Student: The site on this Alteromonadaceae arsenate reductase mixes greasy side chains with amides and charges. How can a nanobody cover the nonpolar parts without stranding the polar ones?

The target sequence is: MSALRLYHNPRCSKSRQTLALLEQNNITVTPILYLQTGLTESEVLRLKKKLGVTSLLSMMRPKEAEFAAQKLTKASDEAALLAGLLAAPKLLERPILETEDAAAIGRPPEQVLAIIDQG

The starting nanobody is: QVQLQESGGGLVQAGDSLRLSCAASGRIEDYNLMGWFRQAPGKEREFVAASGKINLYADSVKGRFTISRNNAKNTVYLQMNSLKPEDTAVYYCVALRFRRGGGRHSGNEDWYWGQGTQVTVSS

Predicted structure:
């Protein structure tokens, strides 16, 4: 099994449910506590590519008050979205399971199982 | 759009075995996930098993249930051994596909559900 990373918020029920589901199946993941560590530009761009999204909005939480606090709108360009996400990591949608080749958002938690391959 | 039809449910006693089948109207290898969920009375639907290169199971069924597939027949199977009254539920075959041109995120997926087959385990 390749090394797996779970972008994890322990205060989020979907994030906890996703971690539990993976652990129940003996899938070892490294939890990334991004609210404590922050996010780097390279992490965000890697996740964007693996998720297959064309806009960072698809991996963000625009209903969060912090989105407007970062002066973001749904019309913001990618550079602005990136800067806002780096400044406010809570804007990242969670959880995100990252494998070597892919990523998926665990909403619902079972969705991450779609990218679990034995390689 | 795939159509899924389950069969093989029924009434059995604790300790018995059942084998569920799920016939798909299309190629099951075209889907990101093929598997089984179940819903007991008054509870939310819950994951049971998923078929892939490595098969995945809910903790409550691990060691008792075995998922398998036959791609040539577009069929997924769930062998259920050592059944318990707690396994009583409607069992749904499911398929998931992320839409082409989008990412693997909420809102960019299609979930396909069968009609369900009842499994009842008496003590």
């Amino acid at each position: 099994m390749s090394a797996l990373r779970l972008y994890h918020n322990p205060r989020c029920s979907k994030s906890r449910q996703t971690l539990a589901l993976l652990e129940q199946n003996n899938i070892t993941v490294t939890p990334i506590l991004y609210l404590q560590t922050g996010l780097t530009e390279s992490e965000v761009l890697r996740l964007k590519k693996k998720l297959g999204v064309t806009s960072l909005l698809s991996m963000m939480r625009p209903k969060e008050a912090e989105f407007a606090a970062q002066k973001l709108t749904k019309a913001s360009d990618e550079a602005a979205l990136l800067a806002g996400l780096l400044a406010a990591p809570k804007l990242l949608e969670r959880p995100i399971l990252e494998t070597e080749d892919a990523a998926a958002i665990g909403r619902p938690p079972e969705q991450v199982l779609a990218i679990i391959d034995q390689g | 759009q795939v159509q899924l039809q389950e069969s093989g449910g029924g009434l059995v006693q604790a300790g018995d075995s059942l084998r569920l089948s799920c016939a798909a109207s299309g190629r099951i290898e075209d889907y990101n996930l093929m598997g089984w969920f179940r819903q007991a009375p008054g509870k939310e639907r819950e994951f049971v098993a998923a078929s892939g290169k490595i098969n995945l199971y809910a903790d409550s069924v691990k060691g008792r249930f075995t998922i398998s597939r036959n791609n040539a027949k577009n069929t997924v199977y769930l062998q259920m051994n050592s059944l318990k009254p707690e396994d009583t539920a409607v069992y749904y075959c499911v398929a998931l596909r992320f839409r082409r041109g989008g990412g693997r995120h909420s809102g960019n997926e299609d979930w396909y559900w069968g009609q369900g087959t009842q499994v009842t385990v008496s003590s």

Tutor: It needs both close packing and hydrogen bonds. Initially, the binder's F37, F47 and L56 lie against a surface formed by the target's L21, N25, E110, L113 and I116, while CDR3 reaches Q111 and the stretch around L51. All structures and binding effects here are computational predictions, not laboratory measurements. Numbering runs sequentially along each chain, without an antibody scheme, and each variant is compared with the incumbent, the best design so far.

Student: Give me a verdict on K53→N/S106→Y: tighter, looser or the same?

Tutor: Looser, by prediction. The binder's K53 in CDR2 has no steady contact, while S106 in CDR3 rests on the target's R107 and hydrogen-bonds to its backbone. The variant has no reliable pose. Tyrosine may be too bulky for serine's place, but either replacement could be responsible.

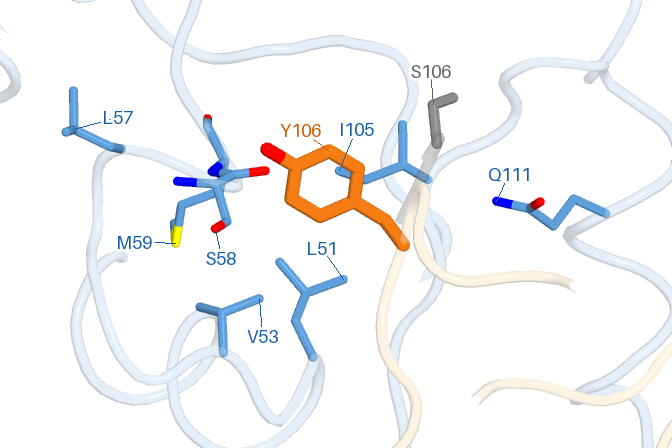
The binder's S106→Y near the target's S58, I105 and Q111, with the old side chain gray, the new one orange and target residues blue. These views use one predicted model apiece and draw its polar contacts as dashes; only those that persist from model to model count as bonds in the text.

Student: Does L33→D disrupt association with the target?

Tutor: Yes, severely, in the prediction. L33 in CDR1 only grazes the target's E110, L113 and A114, yet with aspartate the binder cannot be placed with confidence. A carboxylate probably sits badly beside two nonpolar residues and another negative charge.

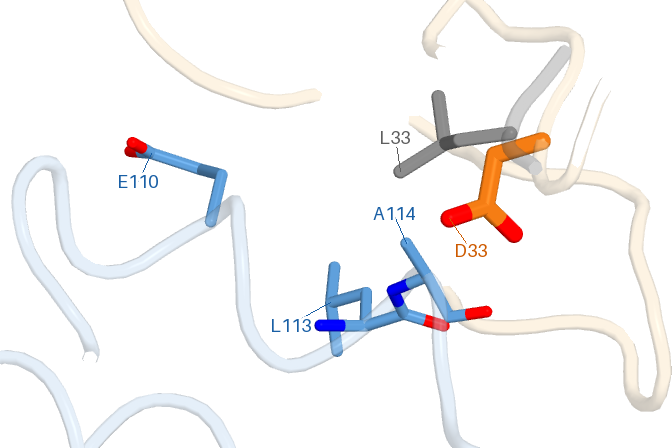
L33→D beside the target's E110, L113 and A114.

Student: Is Y57→S/R104→K favourable or unfavourable for binding?

Tutor: Strongly favourable, as modelled, so this becomes the incumbent. In CDR2, S57 keeps the hydrogen bond that Y57 makes through its backbone to the target's N25, which needs no ring. In CDR3, R104 has hydrogen bonds to the target's K50, L51 and I105 and packs against A104; K104 trades these for a bond from its own backbone to S58.

The pose shifts too. The binder's K62 gains a hydrogen bond to N25, G101 pairs backbones with the target's G52, and W111 reaches E110, while H105 leaves V53 and S106 loses its bond to R107. Smaller side chains may let the binder settle better, though neither replacement can take the credit alone.

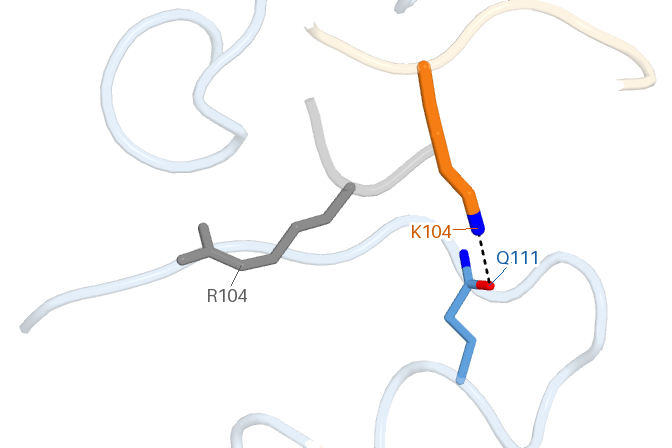
R104→K with the target's Q111.

Student: How would you rate S57→N/L96→Y: helps, hurts or neutral?

Tutor: It is predicted to hurt badly. The incumbent's S57 bonds to the target's N25, and its L96 in CDR3 lies against Q111, but the variant yields no trustworthy complex. Since position 57 makes its bond through the backbone with either tyrosine or serine, crowding by Y96 is a reasonable suspicion, though unproven.

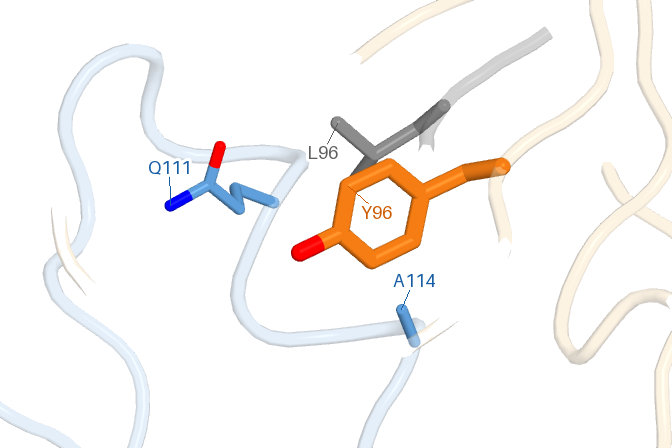
L96→Y near the target's Q111 and A114.

Student: Assess whether K104→E damages binding.

Tutor: It does; predicted binding suffers greatly. The backbone bond to the target's S58 gives way to packing against L51. The binder's E109 picks up contact with Q111, but G101 loses G52 and W111 loses E110. Reversing the charge seems to rearrange CDR3, possibly because the target's acidic D101 is nearby.

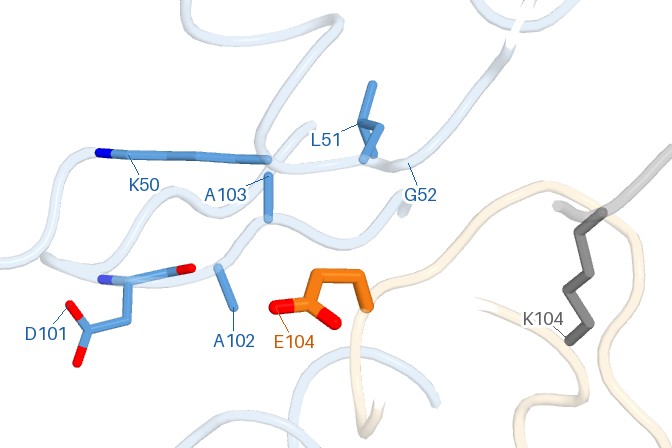
K104→E near the target's K50, L51, G52 and D101.

Student: Where does the K53→M/R100→L variant land relative to the incumbent?

Tutor: Far below it, by prediction. In the incumbent's pose, K53 lies against the target's I116 and D117, and R100 in CDR3 just brushes G52. No dependable pose emerges once both positive charges are gone. Lysine may suit the acidic D117 better than methionine, but the two effects cannot be separated.

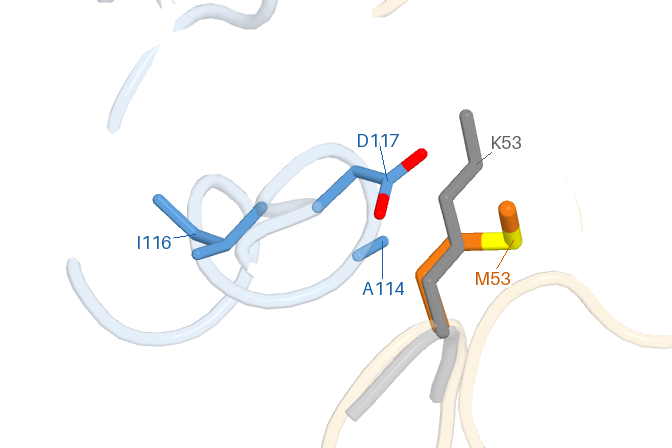
K53→M beside the target's A114, I116 and D117.

Student: Is binding tighter, looser or the same with L33→V/G101→Q?

Tutor: Much looser, as computed. The binder's L33 now packs against the target's L113 and A114, and G101 pairs backbones with G52. The variant's placement is uncertain. Valine may fall short of the patch that leucine reaches, or glutamine may restrict a loop shape that glycine allows.

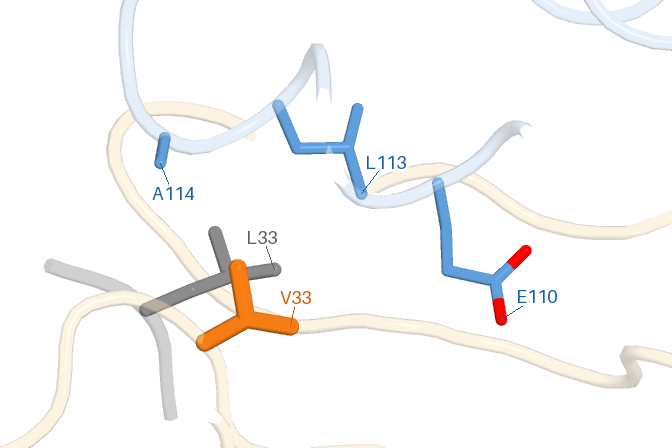
L33→V facing the target's E110, L113 and A114.

Student: Does W111→N disrupt the association?

Tutor: Yes, the predicted disruption is large. W111 in CDR3 spreads over the target's P108, E110 and Q111 and also hydrogen-bonds to Q111. With asparagine, no convincing arrangement remains. An amide can form hydrogen bonds, but presumably cannot replace the reach and broad face of an indole ring.

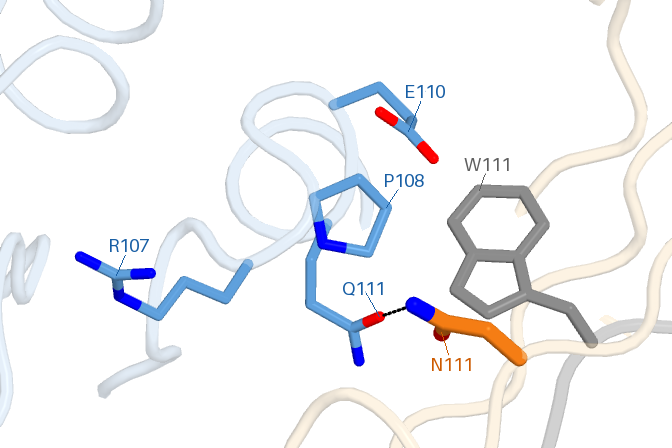
W111→N beside the target's R107, P108, E110 and Q111.

Student: Should I expect E109→G to be good or bad for binding?

Tutor: Good: predicted binding improves, and this is the new incumbent. The binder's E109 in CDR3 has no lasting contact, whereas G109 hydrogen-bonds through its backbone to the target's Q111. The neighbouring N108 gains a bond to Q111 as well. Glycine probably lets the loop turn closer, and shedding a negative charge near the target's E110 may also help.

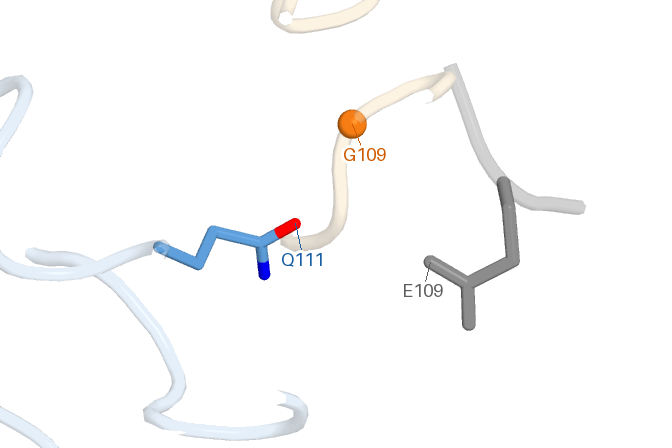
E109→G near the target's Q111.

Student: Does L96→P/G101→E help, hurt or make no difference?

Tutor: It hurts heavily in the prediction. The binder's L96 packs against the target's Q111 and G101 bonds to G52, whereas the variant cannot be positioned reliably. Proline removes a backbone hydrogen-bond donor at the base of CDR3, and glutamate adds charge and reduces flexibility. Either could distort the loop.

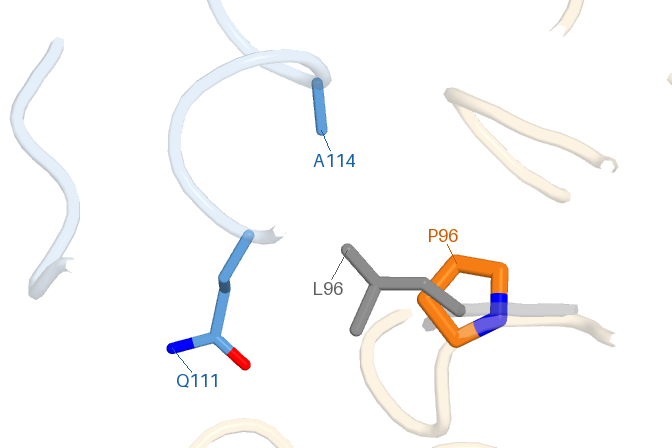
L96→P near the target's Q111 and A114.

Student: Does N108→Y damage binding?

Tutor: It doesn't; predicted binding is about level, and the incumbent keeps N108. Tyrosine gives up asparagine's hydrogen bond to the target's Q111, but makes one to E93 and packs against I105. The binder's G101 also loses its bond to G52. Gains and losses appear to cancel.

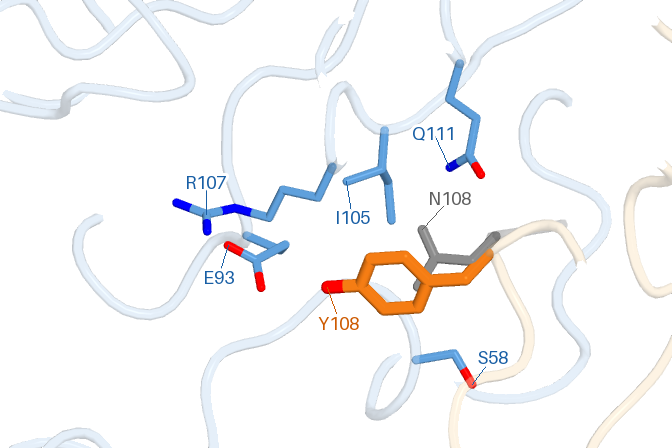
N108→Y among the target's E93, I105, R107 and Q111.

Student: Where does L33→K stand against the incumbent?

Tutor: Far below it, as modelled. Leucine covers the target's L113 and A114, while lysine leaves no credible pose. One might expect a positive charge to suit the nearby E110, but aspartate and lysine both fare poorly here. That suggests the position needs a nonpolar side chain.

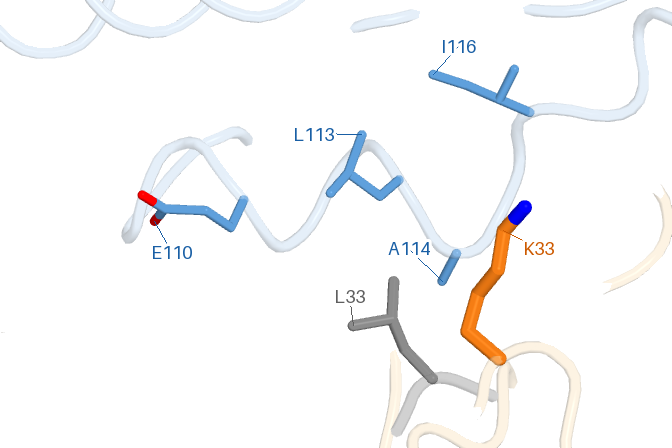
L33→K beside the target's E110, L113, A114 and I116.

Student: What is the verdict on F98→D/G107→I?

Tutor: Much looser predicted binding. In CDR3, F98 packs against the target's A104, Q111, A114 and I115, and G107 skims L51, V53, I105 and Q111. The variant's docking is unresolved. Aspartate would put a charge on a largely nonpolar patch, and isoleucine could crowd the loop's approach, so both are suspects.

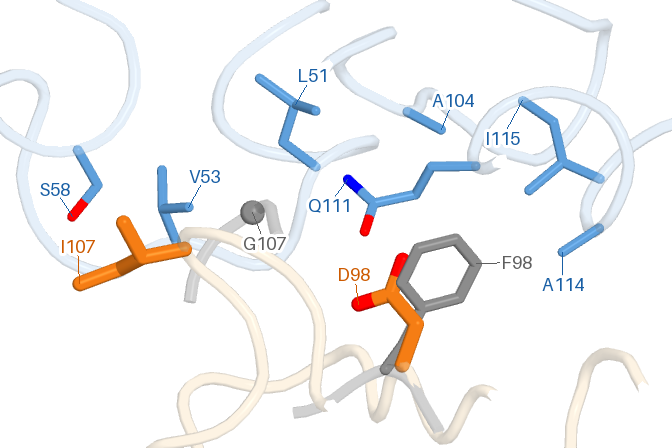
G107→I and F98→D with the target's L51, V53, A104, Q111, A114 and I115.

Student: Is the association disrupted by I54→N/K104→M?

Tutor: Yes, greatly, according to the prediction. I54 in CDR2 packs against the target's I116; N54 instead hydrogen-bonds to D117 and lies against D117 and Q118. K104 by now makes only glancing contact with the target's L57 and S58, and M104 likewise with S58. The pose shifts, and the binder's K62 loses its bond to N25. A new hydrogen bond evidently guarantees nothing, though the contacts do not show which replacement costs more.

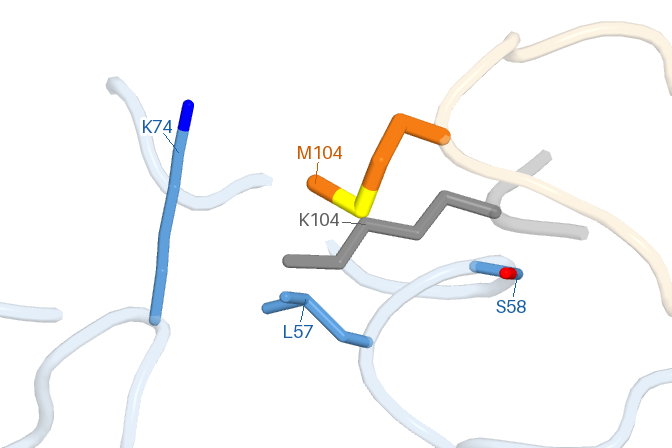
K104→M near the target's L57, S58 and K74.

Student: Is L56→F favourable or unfavourable?

Tutor: Favourable, by prediction, and it becomes the incumbent. L56 in CDR2 packs against the target's N25 and L113; F56 keeps both and extends to I116. The larger ring probably fills this mostly nonpolar patch better. The gain comes even though the binder's I54 leaves I116 and G101 loses its bond to G52, so that backbone bond looks dispensable.

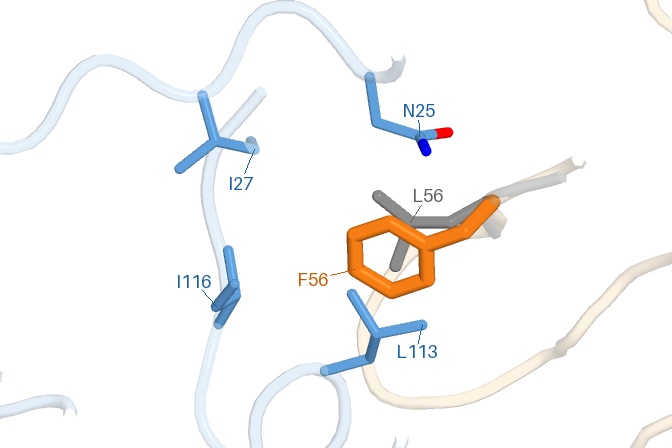
L56→F among the target's N25, I27, L113 and I116.

Student: Which design is best overall?

Tutor: The one carrying L56→F/Y57→S/R104→K/E109→G. It is predicted to bind far better than the starting nanobody, with a confidently modelled interface.

Its sequence is: QVQLQESGGGLVQAGDSLRLSCAASGRIEDYNLMGWFRQAPGKEREFVAASGKINFSADSVKGRFTISRNNAKNTVYLQMNSLKPEDTAVYYCVALRFRRGGGKHSGNGDWYWGQGTQVTVSS

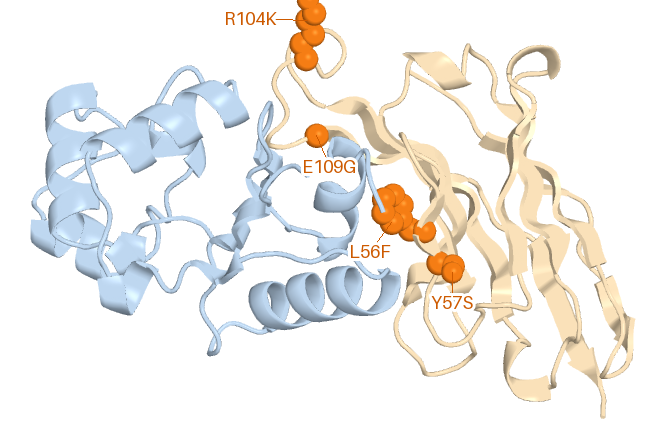
The whole final complex, with the target pale blue, the binder pale orange and the side chains that differ from the start as orange spheres.

Student: So what does this target want from a binder?

Tutor: The predictions favour nonpolar cover over the target's L21 and L113 through I116, supplied by the binder's L33, F47, F56 and F98. Single replacements support leucine at 33, phenylalanine at 56 and tryptophan at 111, which spans the target's P108, E110 and Q111.

They also favour a CDR3 that hugs the target's Q111, with L96 packing against it and G107, N108 and G109 hydrogen-bonding to it. Glycine suits 109, while 108 accepts asparagine or tyrosine. At the polar edge, the binder's S57 backbone and K62 bond to the target's N25, and K62 also holds the backbone of Q24.

Avoid either charge at binder position 33, an acid at 104, and a small polar residue at 111. K53, L96, F98, G101 and G107 are prudent to keep, but the evidence for each comes only from paired replacements.